# Minibinder design against a dinitrogenase iron-molybdenum cofactor biosynthesis domain-containing protein

Bacterial target: MRIAVPLLDEEIAPRFCSAKRVRLVDVEGGREVARSDLAWPRASIADRLMTLSQLGVTVLLCGGLNRRYRPLAERLGLRVEWRLVGPADAQVASFVAGRPLVRLEVRACPGQAHAHAHHHPGPPPGRERP

Starting binder: SEEKFREAWESFKGSAKEVVAAGGDEDEMLDAIFDAIDEAGFGEDDQYEEKRFIRFSVRRLRELAAA

This is the structural model for those sequences.
């Protein structure tokens, strides 16, 4: 499995299209086995997505991605997790472990860890129910 | 630049009110942020301004959604 993470410094870049670097992380048997950081020259969103697919990327962990290009990413066989924030390596580790990813959220009140008995499909990030 | 930030902010404020009033989901609300950034022409040299704009915009959406 090859994961791509657009970067700003050591964090996930705010947007896919404005990133200047991308980290490729190779994972086998639930473990990182290789990584490389590539300079990412100017290109259209579509060209960047096609390049990732040609590089064997199957998972994209990113920040903002223009909604009109999300179907193209899916058609190219990319699993896209968008609107992610925070340290890139931490999010890669969480993805590999099957732990919840940290995303931009509006309505997820951090009421805390709290809710719920209800564990509707989705991670229980702020929902440690009482 | 600051001008790009200001232009994006004015565009976002209108879109944010509309999407929240329409009962938009998380993706629709966050799309309003990224649409405003795209319309203002943020590029590769604006990533820190972009990050700041996103922080302010999420706060504004939270205020609108809580109202």
């Amino acid at each position: 499995m090859r994961i791509a993470v657009p970067l700003l410094d050591e964090e996930i870049a705010p947007r896919f299209c404005s990133a200047k670097r991308v980290r490729l992380v190779d994972v086998e048997g639930g473990r990182e086995v290789a990584r490389s950081d590539l300079a990412w020259p100017r290109a259209s969103i579509a060209d960047r997505l096609m390049t990732l697919s040609q590089l064997g990327v199957t998972v994209l962990l990113c920040g903002g991605l223009n909604r009109r290009y999300r179907p193209l990413a899916e058609r190219l066989g990319l699993r896209v997790e968008w609107r992610l924030v925070g340290p890139a390596d931490a999010q890669v580790a969480s993805f590999v472990a099957g732990r919840p990813l940290v995303r931009l959220e509006v309505r997820a009140c951090p009421g805390q860890a709290h809710a719920h008995a209800h564990h509707h499909p989705g991670p229980p990030p702020g929902r440690e129910r009482p | 630049s600051e001008e790009k930030f200001r232009e994006a902010w004015e565009s976002f404020k209108g879109s944010a009110k509309e999407v929240v009033a329409a009962g938009g989901d998380e993706d629709e609300m966050l799309d309003a942020i990224f649409d405003a950034i795209d319309e203002a022409g943020f590029g590769e040299d604006d990533q820190y301004e972009e990050k700041r704009f996103i922080r302010f915009s999420v706060r504004r959406l939270r205020e609108l959604a809580a109202a």

All structures and changes in binding described here are computed predictions, not measurements.

## 1. L61Q

Binder L61, in helix 3, rests against target V106. As a variant of the parent sequence (the best design so far), L61Q is a weaker predicted binder and is dropped. Glutamine still meets V106 and hydrogen-bonds to the backbone of target R107, but the pose shifts. A nonpolar side chain probably suits the valine better.

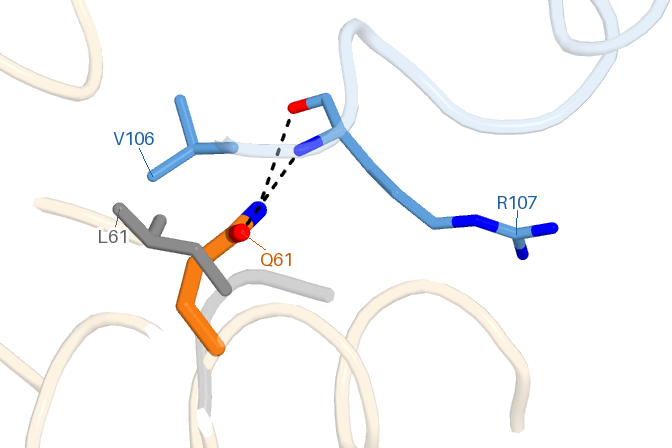
L61Q near target V106 and R107, with the old binder overlaid on the new pose (old side chain gray, new orange, target residues blue). These views use one predicted model apiece and draw its polar contacts as dashes; the text goes by what most predictions agree on, which may be fewer bonds.

## 2. D27E

Binder D27, in helix 2, forms a salt bridge with target R83. Against the parent sequence, D27E is predicted to tie on binding and is not kept. The longer glutamate gives up the bridge and lies against target W82, apparently an even trade.

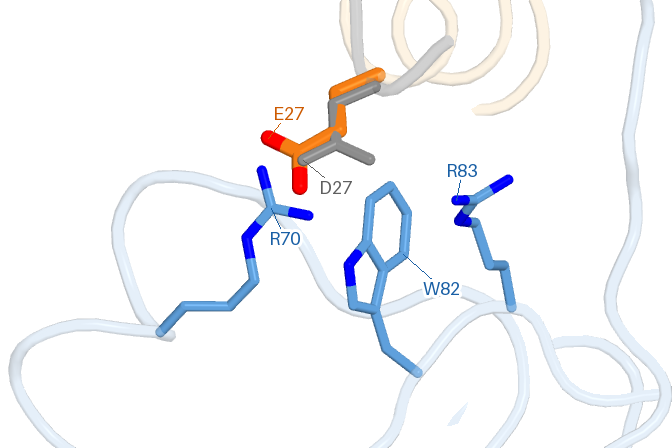
D27E with target R70, W82 and R83.

## 3. E50F

Binder E50, in helix 3, contacts target P14, pairs with R15's charge and hydrogen-bonds to S18. With E50F in place, the binder is predicted to hold the target far more loosely, and the mutation is discarded. No reliable pose emerges, so the new contacts are unknown. Plausibly, a bulky ring cannot replace the polar bonds to this loop.

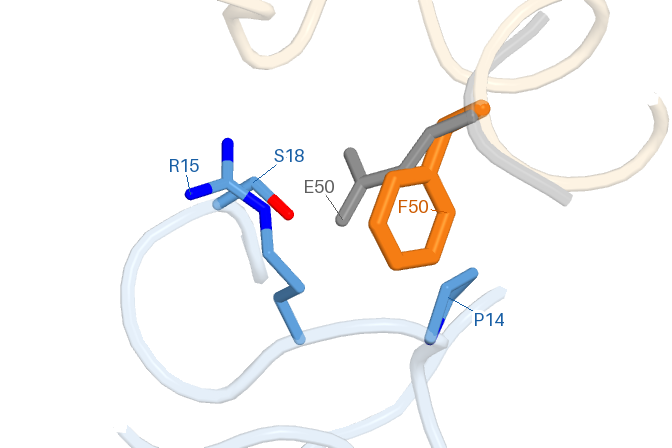
E50F overlaid on the earlier design's pose, beside target P14, R15 and S18.

## 4. A65V

Binder A65, late in helix 3, only grazes target R107. Engineered into the parent sequence, A65V tightens predicted binding and is carried forward. Valine lightly contacts target V106 and R107, and binder D27 gains a salt bridge to target R67. Extra nonpolar bulk may help, though such faint contact explains little.

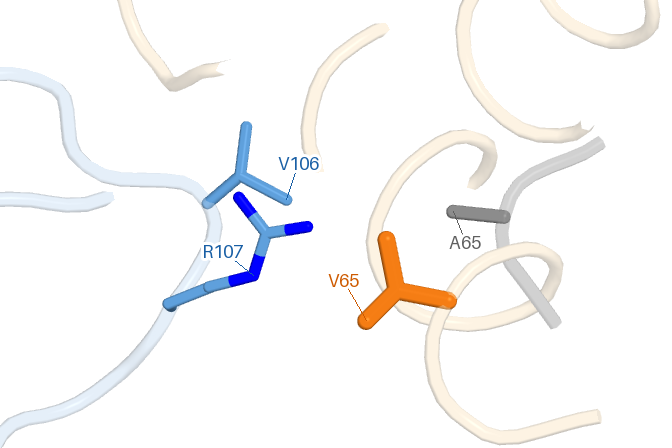
A65V with target V106 and R107.

## 5. L30Y and Y48E

Binder L30, in helix 2, sits against target R83 and L104, while binder Y48, in helix 3, contacts target L8 and hydrogen-bonds to D9. The L30Y/Y48E variant's computed affinity is much lower than that of the parent sequence, which stays. Tyrosine adds hydrogen bonds to the backbone of target G63 and G64, but the pose shifts, and glutamate puts a negative charge near target D9. Crowding, repulsion or both could be responsible.

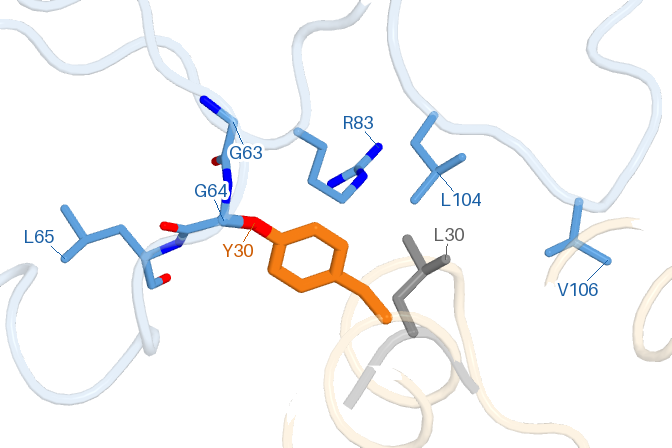
L30Y with target G63, G64, R83 and L104.

## 6. D38E and A67Q

Binder D38, in helix 2, forms a salt bridge with target R15; the binder's terminal A67 has no lasting target contact. The D38E/A67Q variant is a stronger predicted binder and becomes the parent sequence. Glutamate leaves R15 to hydrogen-bond with target N66 and pair with R68, while glutamine stays off the target. The longer acid's reach is a plausible cause, but the mutations are not separated.

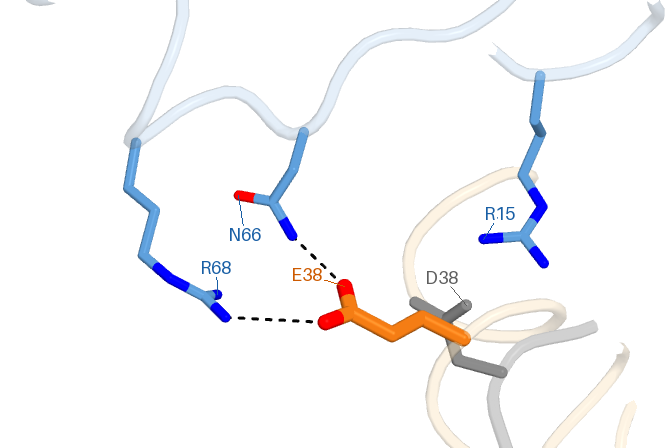
D38E with target R15, N66 and R68.

## 7. G43A and E44R

In the loop between binder helices 2 and 3, G43 brushes target R15 and S18, and E44 lies against target K20 and R42. Against the parent sequence, G43A with E44R loses heavily on predicted binding and is set aside. Alanine makes no stable contact, and arginine brings a positive charge close to target R42. Repulsion is a likely cost, and losing glycine may also strain the loop.

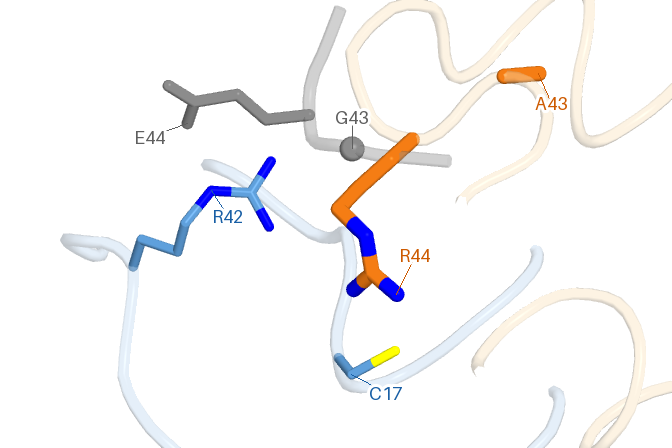
G43A and E44R near target C17 and R42, with the old binder overlaid on the new pose.

## 8. F42M

Binder F42, in the same loop, hydrogen-bonds to target R15 through its backbone. Once F42M is introduced, the modelled binder grips more loosely, so phenylalanine stays. Methionine scarcely reaches R15, and binder D27 and F34 lose contact with target W82. Since the lost hydrogen bond comes from the backbone, the ring may work indirectly by holding the loop in shape.

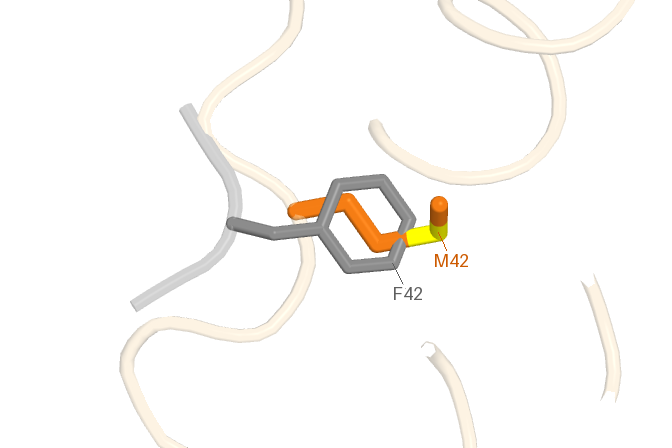
F42M, with the old binder overlaid on the new pose and no target residue close enough to draw.

## 9. D27E and E38D

Binder D27 now contacts target W82 and pairs with R83, while binder E38 engages target N66 and R68. Engineered into the parent sequence, D27E and E38D loosen predicted binding and are not kept. Binder E27 stays on W82 and switches its salt bridging to target R67 and R70; binder D38 returns to target R15. D27E alone was neutral in an earlier parent sequence, so shortening residue 38 is the likelier cost.

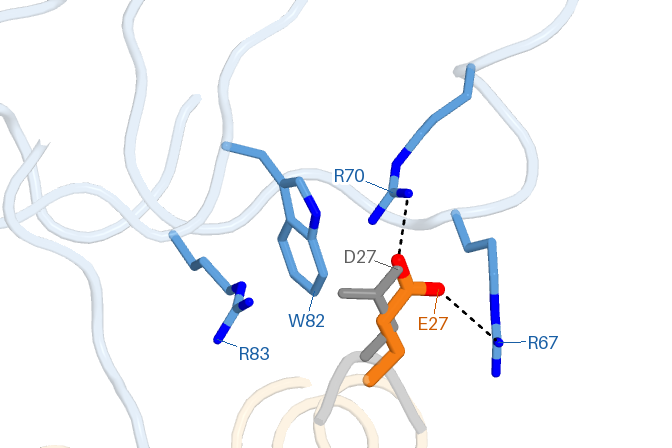
D27E with target R67, R70, W82 and R83.

## 10. E44Y and Y48L

Binder E44 lies against target K20 and R42, and binder Y48 contacts target L8 and D9. The E44Y/Y48L variant's predicted affinity is lower, leaving the parent sequence unchanged. The new tyrosine adds contact with target P41 and a hydrogen bond to W40's backbone. Leucine retains L8 but cannot hydrogen-bond to D9, and the pose shifts. Losing either that bond or an acid beside basic residues could matter.

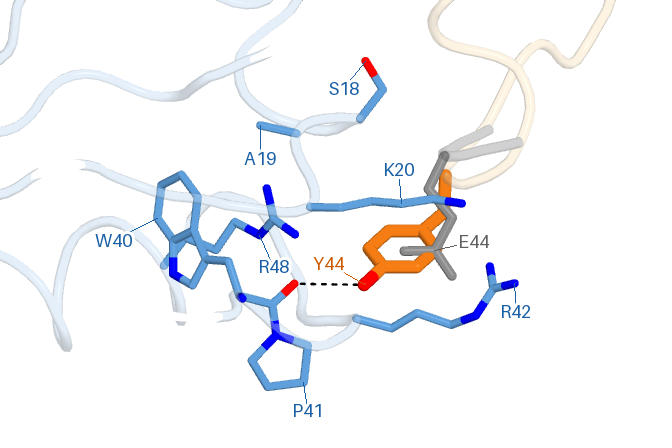
E44Y with target K20, W40, P41 and R42.

## 11. D31V and Q47N

Binder D31, in helix 2, contacts target R67 and pairs with R70; binder Q47, in helix 3, rests on target L8 and S18. As a variant of the parent sequence, D31V/Q47N is a far weaker predicted binder and is dropped. Valine forfeits the salt bridge. Asparagine hydrogen-bonds to S18, but binder E50 loses its own bond to that serine and the pose shifts. Either mutation may contribute.

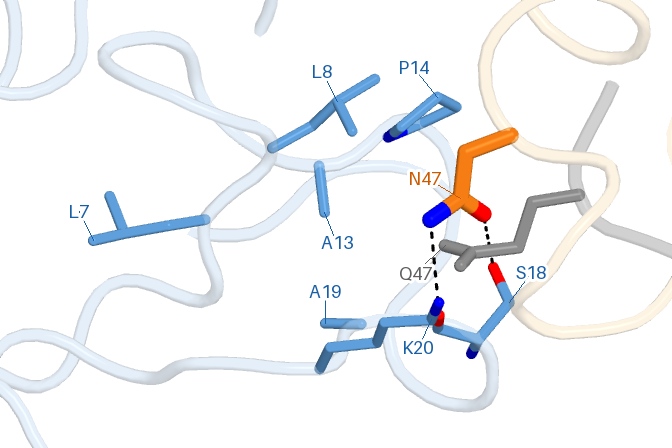
Q47N with target L8, P14 and S18.

## 12. Q47D

This variant changes only binder Q47, the neighbor of target L8 and S18. Against the parent sequence, Q47D is expected to lose by a wide margin and is discarded. Aspartate touches only L8. Binder E50 again loses its bond to S18, and binder D45 loses its salt bridge to target K20. Both shorter replacements disturb this network, suggesting that glutamine's length matters.

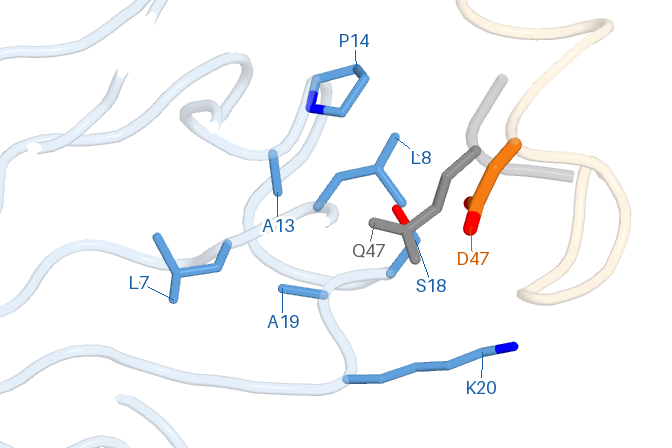
Q47D with target L8, S18 and K20.

## 13. R62E

Binder R62, in helix 3, hydrogen-bonds to the backbone of target E105 and lies against V106. With R62E in place, predicted binding is much looser, so arginine stays. Glutamate gains a salt bridge to target R107, but the pose shifts and binder G24 and E26 lose their hydrogen bonds to that residue. Arginine may hold this target loop in position for the other contacts.

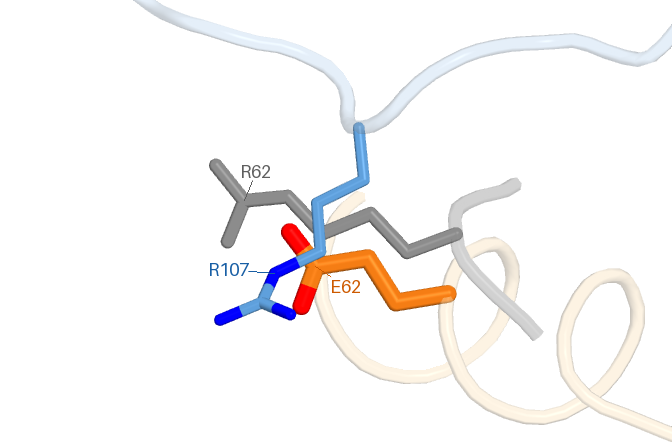
R62E near target R107, with the old binder overlaid on the new pose.

## 14. Y48L and R62N

Binder Y48 contacts target L8 and D9, and binder R62 holds target E105 and V106. Engineered into the parent sequence, Y48L and R62N greatly loosen predicted binding and are not kept. Leucine only skims L8, and asparagine hardly reaches target V106 to A108. The bonds from binder G24 and E26 to target R107 vanish again, consistent with an anchoring role for arginine, though Y48L may share the cost.

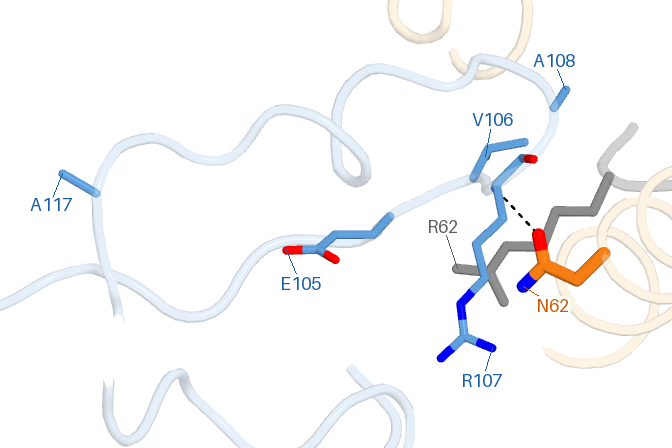
R62N with target E105, V106, R107 and A108.

## 15. D27V and L30T

Binder D27 contacts target W82 and R83, and binder L30 sits against target R83 and L104. The D27V/L30T variant's computed affinity is about the same, and the parent sequence stays. Valine keeps W82 without the salt bridge, while threonine trades L104 for W82. Binder V58 picks up L104, perhaps compensating.

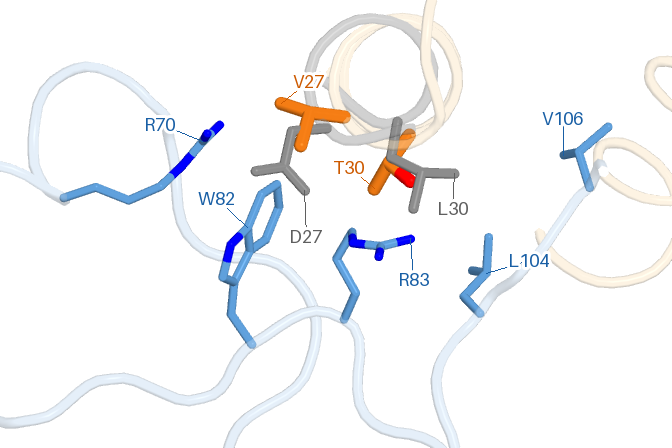
D27V and L30T with target W82, R83 and L104.

## 16. M29L and E50Q

Binder M29, in helix 2, lies against target V106 and R107, and binder E50 engages target P14, R15 and S18. The M29L/E50Q variant is a stronger predicted binder and becomes the parent sequence. Leucine contacts V106 alone. Glutamine keeps P14 and hydrogen-bonds to R15 and S18, while binder Q47 gains contact with P14 and a bond to S18's backbone. Together with E50F, this suggests position 50 needs hydrogen bonding more than charge, although M29L could account for the gain.

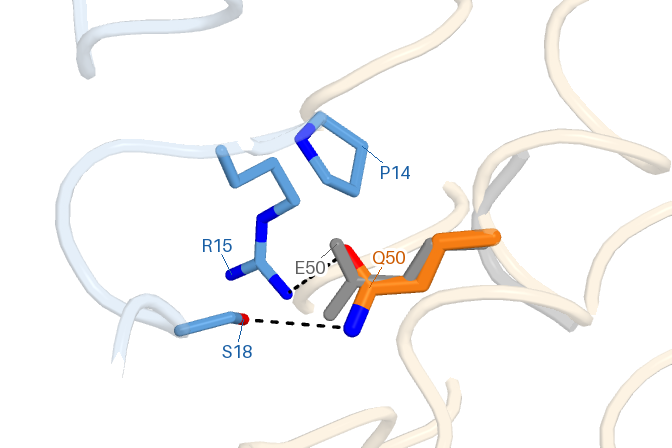
E50Q with target P14, R15 and S18.

## What the target wants

The best design carries M29L, D38E, E50Q, A65V and A67Q. It has a confidently modelled interface and is predicted to bind far better than the starting binder.

Final binder: SEEKFREAWESFKGSAKEVVAAGGDEDELLDAIFDAIEEAGFGEDDQYEQKRFIRFSVRRLRELVAQ

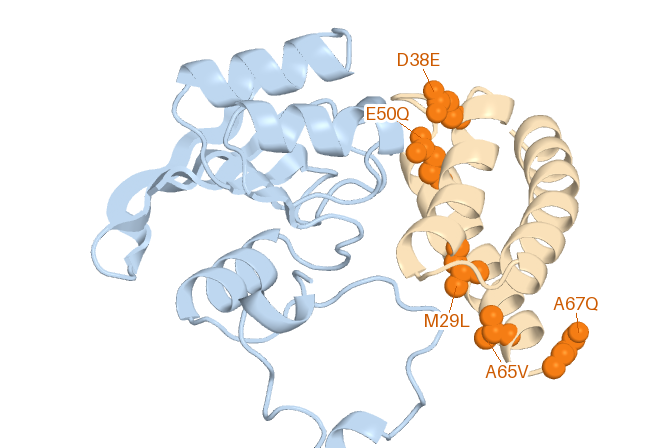
The final complex, with the target pale blue, the binder pale orange and side chains that differ from the start as orange spheres.

Around target L104 and V106, the predictions favor nonpolar side chains: binder L29, L61 and V65 meet the valine, while F34 and I54 cover the leucine. Binder R62 appears to secure that loop, helping G24 and E26 bond to target R107. Binder positions 27 and 30 tolerate some change.

Near target L8 to K20, the predictions favor long hydrogen-bonding side chains, with glutamine at binder positions 47 and 50, and phenylalanine in the adjoining loop at 42. Binder Y48 bonds to target D9, and acids at binder positions 31, 38 and 44 face basic patches, with glutamate preferred at 38. The evidence for these last four positions comes only from paired mutations.

The predictions argue against shortening binder Q47 or R62, an aromatic ring at 50, glutamine at 61, and like charges beside target D9 or R42. A new hydrogen bond or salt bridge is no guarantee of better predicted binding when it displaces neighboring contacts.